Our target was the carrier domain-containing protein from Parafrankia colletiae, possibly one domain of a longer chain.

Target sequence: MPSTPDGPAAGTLTEEALIQIWARVLDRPDIRAGDDFFQVGGHSLLAIRLVREIQAQLNVKISIRTLFRAPMTADLALVIDQASAER

Starting binder, a 94-residue minibinder: MKSEEEQIREVLRAKVGQEPEMIKYVRKLDDENLLFIVAMVYAEFLFAVGDEEKARKVRKLKASEEASKEKLEEYFDVDMVKRLLDEVLDEFEQ

The predicted pose of the binder on its target:
């Protein structure tokens, strides 16, 4: 059944990918949509790894500043979707 | 009885040792992104030593659009943390 679990939010597919990336980078399967990367175990060097994995998996260019300013998956998903649309 | 500098070095060694492949990307950061990392390193040190209130203030300032070096220096010696970061990175590149 191909349905989204959280409904029609603009960044839902991107946000789902970010949740998986957060979980993998932090080695935490319990990551949720509202989690702030730095409150759930993220730190400075993991942030660098995270940005690189996001760029590779989602084929986008974002910066460490972008993550620091939008550290929750929903907010970062909106930033990423905007960057992809501006290609 | 460890000095603040040695405690920060220990935090840095632990984190860099876990992710040594990231050293080349840290070296490529522009000054503004480097300030973000430096502030985060200091906040991580503060959490490690139990000063959670100050750590949250540094992180909150870092999230603002006006997180300048001058504002960060109200909380810590930015150049000292930059130097310690460079020194630890050098240790792992040898």
């Amino acid at each position: 059944m191909p349905s989204t679990p959280d409904g029609p939010a603009a960044g839902t597919l991107t946000e789902e990918a970010l949740i998986q990336i957060w979980a993998r980078v932090l080695d935490r399967p319990d990551i949720r949509a509202g989690d702030d990367f730095f409150q759930v175990g993220g730190h400075s060097l993991l942030a660098i790894r995270l940005v690189r994995e996001i760029q590779a998996q989602l084929n986008v260019k974002i910066s460490i500043r972008t993550l620091f300013r939008a550290p929750m998956t929903a907010d970062l998903a909106l930033v990423i979707d905007q960057a992809s649309a501006e290609r | 009885m460890k000095s603040e500098e040695e405690q920060i070095r220990e935090v840095l060694r632990a984190k860099v040792g876990q992710e040594p492949e990231m050293i080349k990307y840290v070296r490529k950061l522009d000054d503004e992104n480097l300030l973000f990392i430096v502030a985060m390193v200091y906040a991580e040190f503060l959490f490690a030593v139990g000063d959670e209130e100050k750590a949250r203030k540094v992180r909150k300032l870092k999230a603002s659009e006006e997180a300048s070096k001058e504002k960060l220096e109200e909380y810590f010696d930015v150049d000292m943390v930059k130097r310690l970061l460079d020194e630890v990175l050098d240790e792992f590149e040898q």

Every structure in this talk was modelled, and every verdict on binding came from a computed judgement of the interface, not from an experiment.

## Candidate 1: M40N + E44N

The predicted interface of M40N + E44N was likely worse than the parent's, so the starting design stayed. In the parent, helix 3 of the binder set Met40 against the target's Phe38, Ser44 and Phe68, while the Glu44 side chain hydrogen-bonded to Ser44, both backbone and side chain. The candidate gave no trustworthy pose. Small, polar Asn probably suited the two phenylalanines poorly, and the second Asn gave up a negative charge.

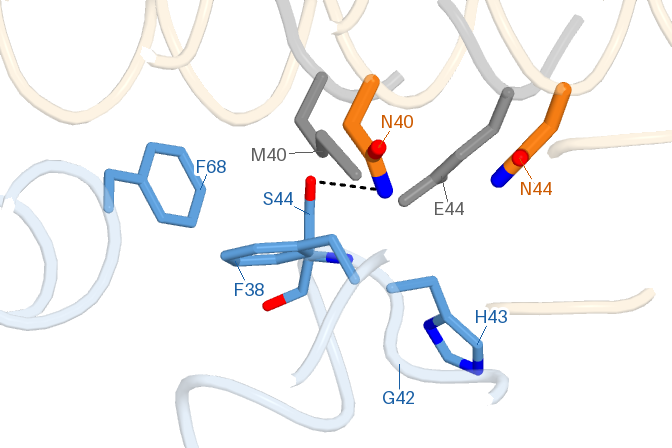
Close-up of M40N + E44N, with the old side chains in gray, the new ones in orange, and target residues including Phe38, Ser44 and Phe68 in blue. In every panel, a dashed line is a polar contact in that particular model; the text counts only contacts that most of the models share.

## Candidate 2: E32Q + M40I

After E32Q + M40I, the binder was expected to show a loss in affinity relative to the parent, which was kept. Glu32, also on helix 3, had formed a salt bridge with the target's Arg65. Gln has no charge to offer that arginine, which may have hurt. Ile40 was still greasy but differently shaped from Met. With no reliable pose, the two effects could not be separated.

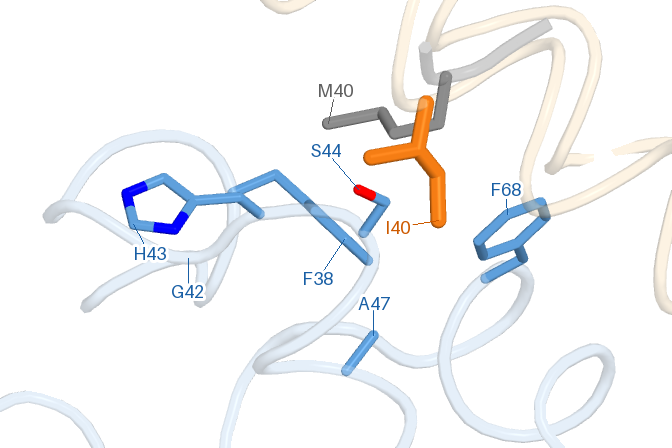
Close-up of M40I beside the target's Phe38, Ser44, Ala47 and Phe68.

## Candidate 3: I37V + E44Q

With I37V + E44Q, predicted binding weakened, and the parent stood. Ile37 sat mid-interface on helix 3, against the target's Ser44, Ile48 and Ile64. Val is smaller, so it probably filled that space less well. Gln44 could still hydrogen-bond but had lost Glu's charge. The new contacts were not resolved with any confidence.

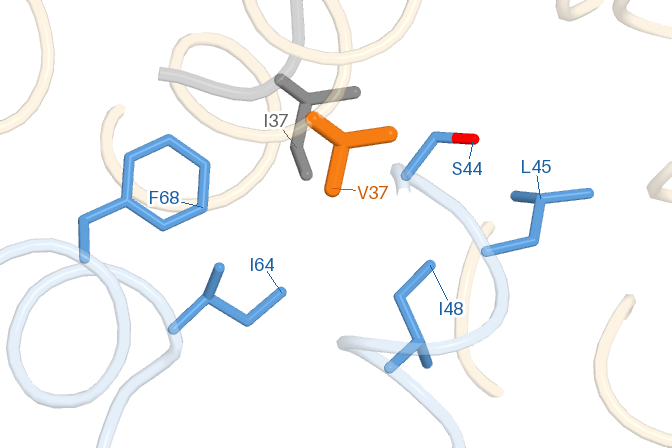
Close-up of I37V near the target's Ser44, Ile48 and Ile64.

## Candidate 4: F36Y + E44H

In our computational screen, F36Y + E44H was predicted to weaken binding; the parent was retained. Phe36 had lain against the target's Arg65 and Phe68. Tyr keeps the ring but adds a hydroxyl, perhaps unwelcome in a mostly greasy contact, and His44 replaced the acid facing Ser44. Again the pose was too uncertain to show which change mattered.

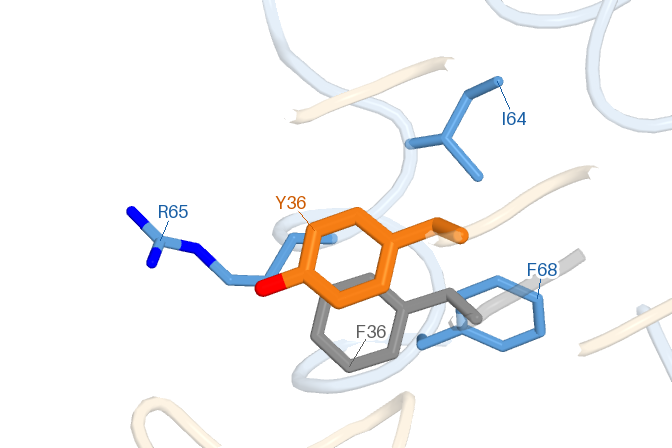
Close-up of F36Y with the target's Ile64, Arg65 and Phe68.

## Candidate 5: Y25L + L29A

Y25L + L29A likely made a worse interface than the parent's, by prediction, and was dropped. Tyr25, on helix 2, had both hydrogen-bonded to the target's Arg52 and rested against it; Leu cannot make that hydrogen bond through its side chain. Leu29, in the following loop, had touched Ile64, and Ala offers much less surface. Both losses plausibly contributed, though no dependable pose confirmed it.

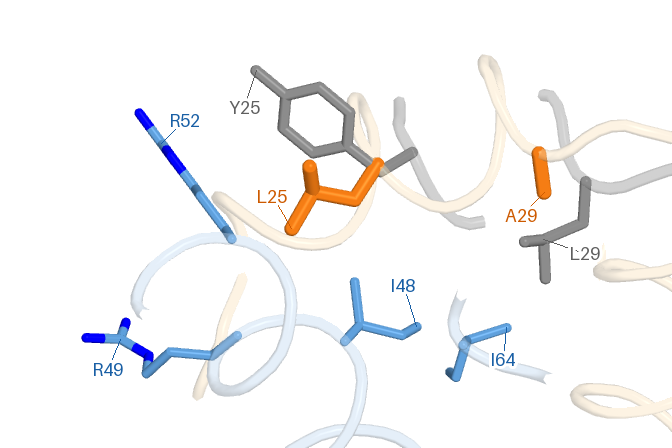
Close-up of Y25L + L29A near the target's Ile48, Arg52 and Ile64.

## Candidate 6: M22D + E44L

After M22D + E44L, the modelled binder showed an expected loss in affinity, leaving the parent in place. Met22, on helix 2, had covered the target's Ile48 and Arg49. Asp might have attracted the arginine, but it is small and charged, a poor partner for isoleucine. Leu44, meanwhile, could not replace Glu's side-chain hydrogen bonds to Ser44. The pose was unreliable, so the blame stays shared.

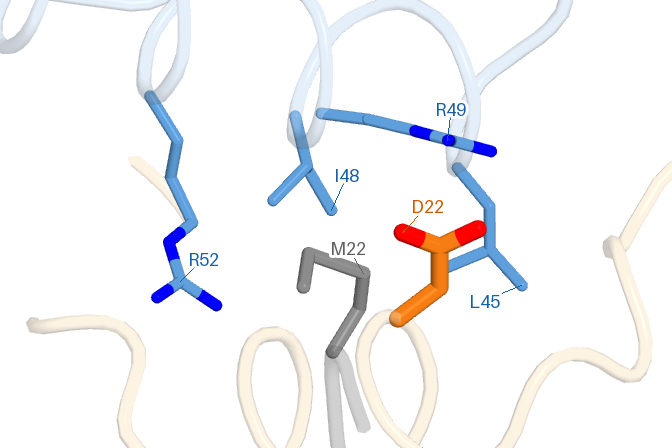
Close-up of M22D beside the target's Leu45, Ile48 and Arg49.

## Candidate 7: M40V + V41Q

With M40V + V41Q, binding was predicted to weaken, and the parent carried on. Val40 was shorter than the Met that had reached Phe38, Ser44 and Phe68 on the target, so lost bulk is a reasonable suspect. Val41 had only grazed Ser44, leaving little contact for Gln41 to lose. The modelled pose was not firm enough to settle it.

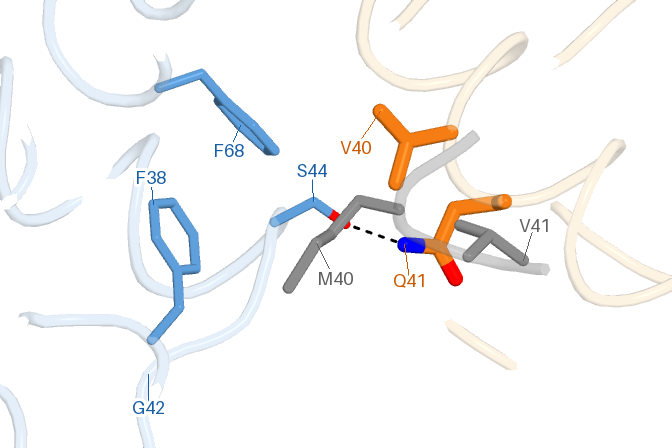
Close-up of M40V + V41Q near the target's Phe38, Ser44 and Phe68.

## Candidate 8: K15L + M40F

Our computational screen predicted weaker binding for K15L + M40F, and the parent remained. Lys15, on helix 1, had rested against the target's Leu45. Leu there looks compatible with a greasy neighbor, so the contacts do not readily explain a loss at that position. Phe40 was bulkier and more rigid than Met, and may have fitted badly. No confident placement was available for either.

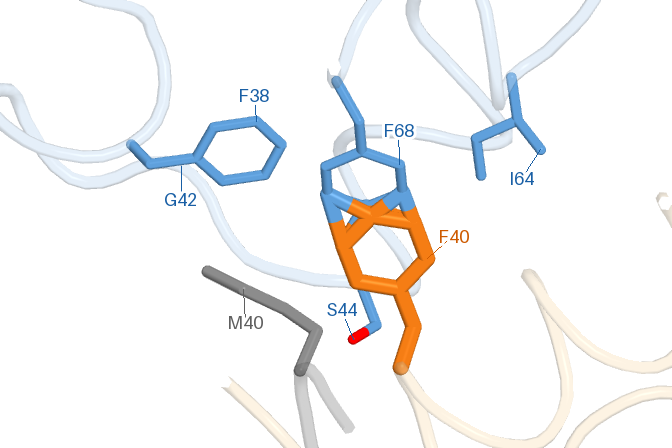
Close-up of M40F with the target's Phe38, Ser44 and Phe68.

## Candidate 9: I37F + E44L

For I37F + E44L, the predicted interface was likely worse than the parent's, which was kept. Phe37 brought more bulk to the site facing Ser44, Ile48 and Ile64, but no polar group. Leu44 again removed the acid beside Ser44, a plausible cost. Without a dependable pose, we could not say whether the ring itself was at fault.

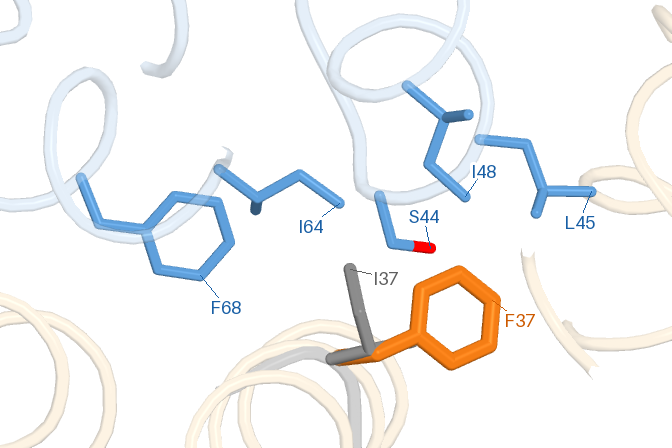
Close-up of I37F, laid onto the earlier design's pose, near the target's Ser44, Ile48 and Ile64.

## Candidate 10: Y25E + I37H

After Y25E + I37H, the binder was expected to show parity in affinity with the parent, so nothing was carried forward. This pose was readable. Glu25 exchanged Tyr's hydrogen bond for a salt bridge with the target's Arg52, a sensible pairing of opposite charges. His37 kept Ser44 and Ile48, gained Leu45 and lost Ile64. Met40 also picked up Ala47. Gains and losses seem to have roughly cancelled.

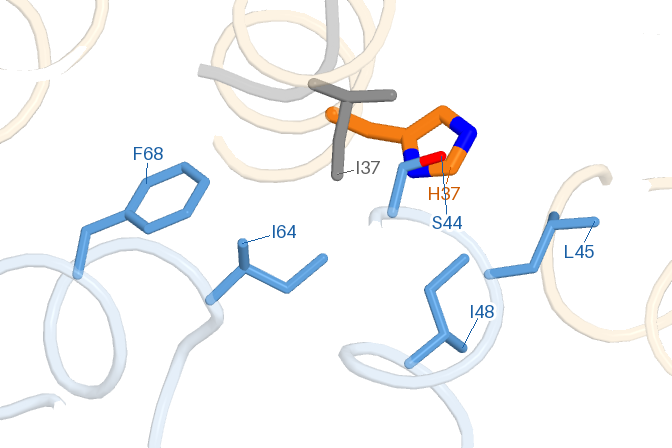
Close-up of I37H among the target's Ser44, Leu45, Ile48 and Ile64.

## Candidate 11: F36L + M40L

With F36L + M40L, predicted binding improved, and both substitutions became part of the new parent. Leu40 held the same target neighbors as Met40: Phe38, Ser44 and Phe68. Leu36 kept Arg65 and Phe68 and added Ile64, although Leu29 let go of Ile64. Elsewhere, Gln18 hydrogen-bonded to His43 and Glu19 touched Leu46. Compact, greasy leucines probably suited this surface, but the pair was not split.

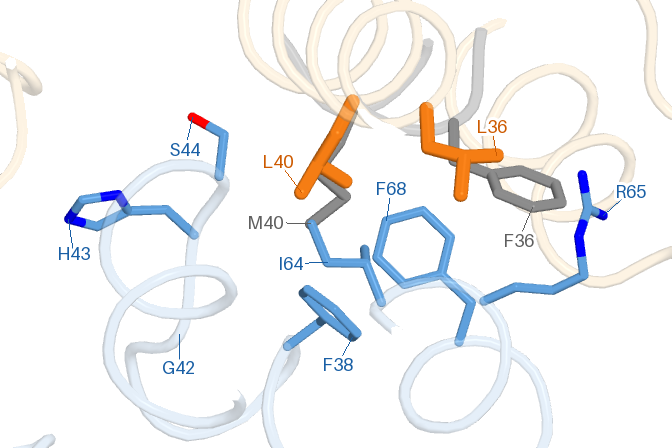
Close-up of F36L + M40L with the target's Phe38, Ser44, Ile64, Arg65 and Phe68.

## Candidate 12: V41T + K62S

In our computational screen, V41T + K62S was predicted to leave binding unchanged, and the parent stayed. Thr41 still only brushed the target's Ser44. On helix 4, Lys62 had lain against Phe68; Ser62 lost that contact but made a hydrogen bond from its own backbone to Arg65. Contacts from Glu19 to Leu45 and from Val26 to Ile48 also went. The new hydrogen bond may have offset those losses.

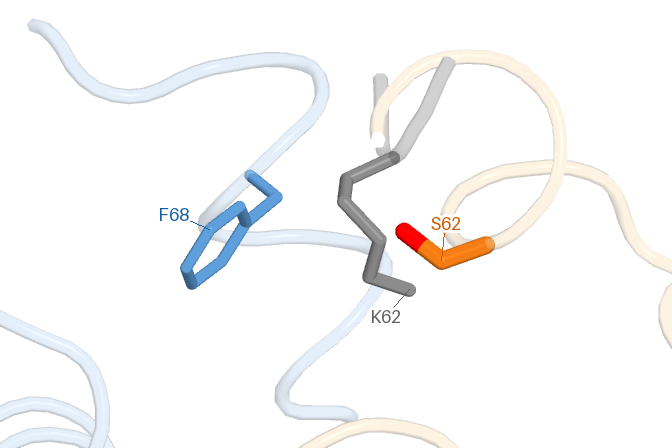
Close-up of K62S beside the target's Phe68.

## Candidate 13: L36F + K62L

L36F + K62L gave a predicted interface likely far better than the parent's, and both were carried forward. Phe36, the starting residue restored, touched the same Ile64, Arg65 and Phe68 as Leu36. Leu62 still met Phe68, now with an uncharged, greasy side chain, a plausible source of gain. Leu29 also reached Ile48, the Asn33 side chain hydrogen-bonded to the backbone of Ile64, and Ala67's backbone to Arg65. Gln18 lost His43. Credit belongs to the pair.

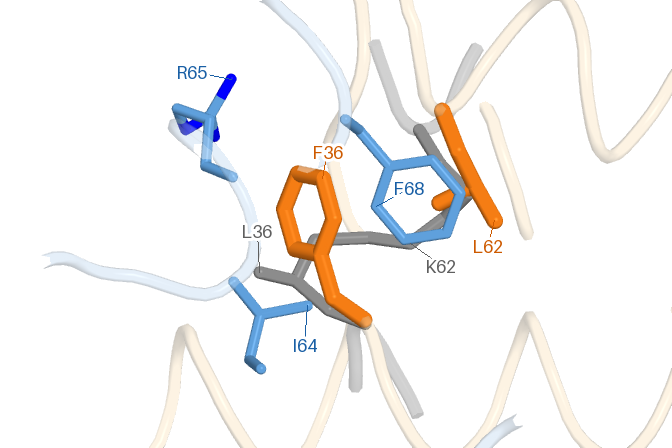
Close-up of L36F + K62L near the target's Ile64, Arg65 and Phe68.

## Candidate 14: K15Q + E44L

After K15Q + E44L, the binder was predicted to show a loss in affinity relative to the parent, which was retained. Gln15 kept Lys15's contact with the target's His43 and added hydrogen bonds to Ser44, backbone and side chain. Leu44 still touched His43 but lost Glu44's own hydrogen bonds to Ser44. Swapping one set for the other evidently did not suffice; the lost acid may explain why.

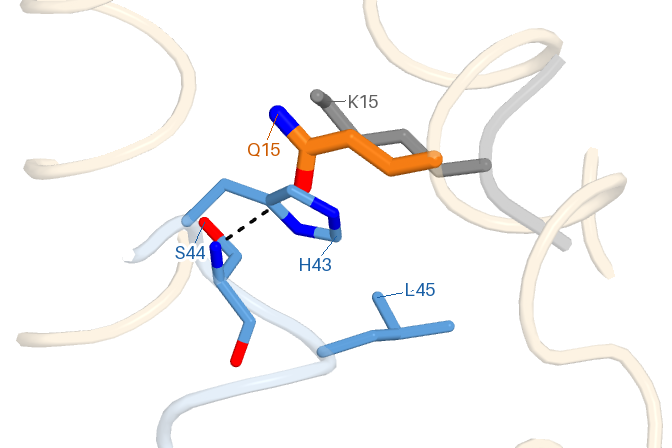
Close-up of K15Q with the target's His43, Ser44 and Leu45.

## Candidate 15: V11F + I37W

With V11F + I37W, binding was predicted to improve, and both became part of the parent. Trp37 kept Ile37's contacts with the target's Ser44, Ile48 and Ile64, and its side chain added a hydrogen bond to the backbone of Ser44. Being both large and able to hydrogen-bond probably helped. Lys15 also hydrogen-bonded to Ser44. Phe11, on helix 1, had no steady target contact, so its share is unknown.

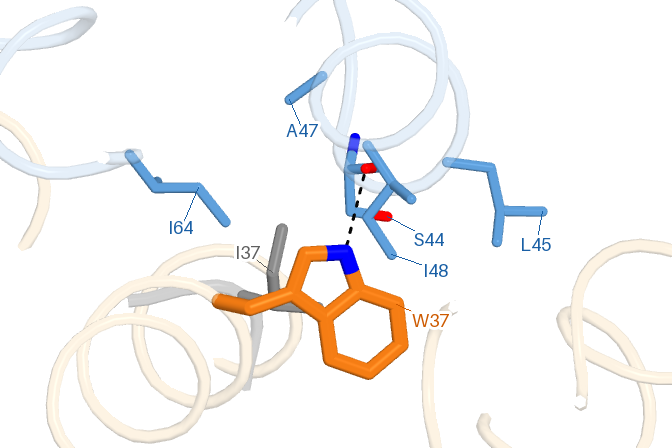
Close-up of I37W near the target's Ser44, Ile48 and Ile64.

## Candidate 16: E19M + E32W

Our computational screen predicted much weaker binding for E19M + E32W, and the parent held. Met19, in the loop after helix 1, still touched Leu45 but lost Glu19's salt bridge with the target's Arg49. Trp32 barely met Arg65, where Glu32 had formed another. Losing two opposite-charge pairings is the likeliest reason. Phe36 also lost Ile64.

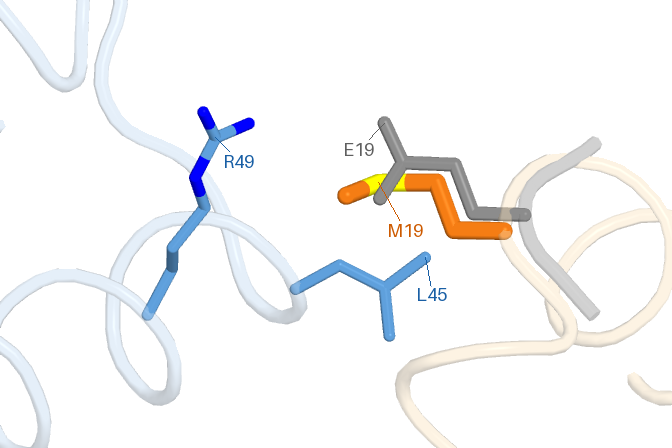
Close-up of E19M with the target's Leu45 and Arg49.

## Candidate 17: W37L + A63E

The predicted interface of W37L + A63E was likely far worse than the parent's, so the parent survived. Leu37 kept Ser44 and Ile48 but lost Ile64 and Trp's hydrogen bond, consistent with its smaller, nonpolar side chain. On helix 4, Ala63's backbone hydrogen bond to the target's Arg69 vanished, and Glu63 only skimmed Phe68 and Arg69. Lys15 let go of Ser44 and Leu45 too.

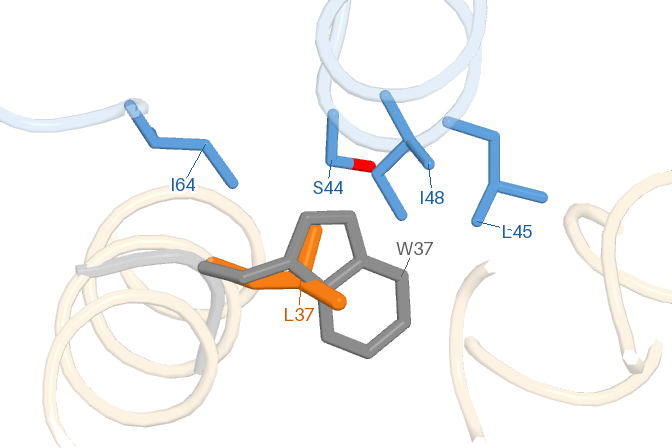
Close-up of W37L beside the target's Ser44, Leu45, Ile48 and Ile64.

## Where the design ended

The overall best was the parent from V11F + I37W, predicted to be far better than the start. Its net substitutions were V11F + I37W + M40L + K62L.

Final binder: MKSEEEQIREFLRAKVGQEPEMIKYVRKLDDENLLFWVALVYAEFLFAVGDEEKARKVRKLLASEEASKEKLEEYFDVDMVKRLLDEVLDEFEQ

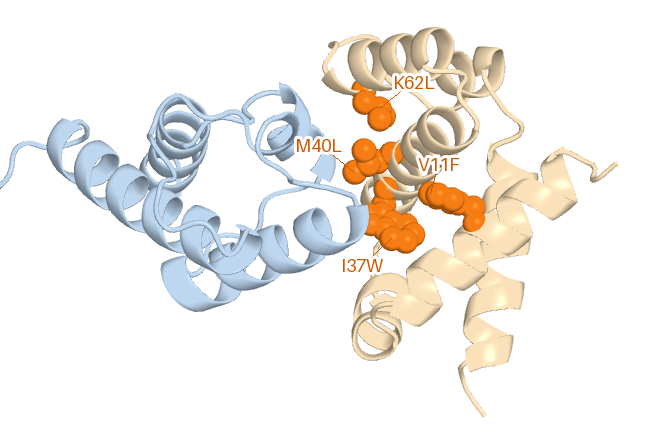
The whole final complex, with the target in pale blue, the binder in pale orange, and the side chains that differ from the start as orange spheres.

## What this target wants from a binder

The predictions favor a greasy stripe along helix 3, flanked by acids. At position 37, they favor Trp, large and able to hydrogen-bond near Ser44; Val, Phe and Leu all came in losing pairs, and His only held level. At 40, Leu did well beside F36L, whereas Asn, Ile, Val and Phe each sat in a weaker pair. At 36, Phe and Leu both appeared in improving pairs, while Tyr did not. Leu62 looks well matched to the target's Phe68, though its gain came together with Phe36.

The target's arginines call for partners. Glu19 faces Arg49, Glu32 faces Arg65 and Glu65 faces Arg69, the last never varied. For Arg52, Tyr25 or perhaps Glu seems workable. Glu44 deserves keeping against Ser44: Asn, Gln, His and Leu all accompanied predicted losses, though never alone. Lys15 is also best left, with the same doubt. On helix 2 and the loop after it, Met22, Val26 and Leu29 supply greasy cover for Ile48.

What to avoid, then, is removing acids that face arginines, shrinking position 37, or placing small polar groups against the phenylalanines. Because nearly every lesson comes from paired substitutions, single changes would be the natural next test, and only experiment can say whether any of these designs binds.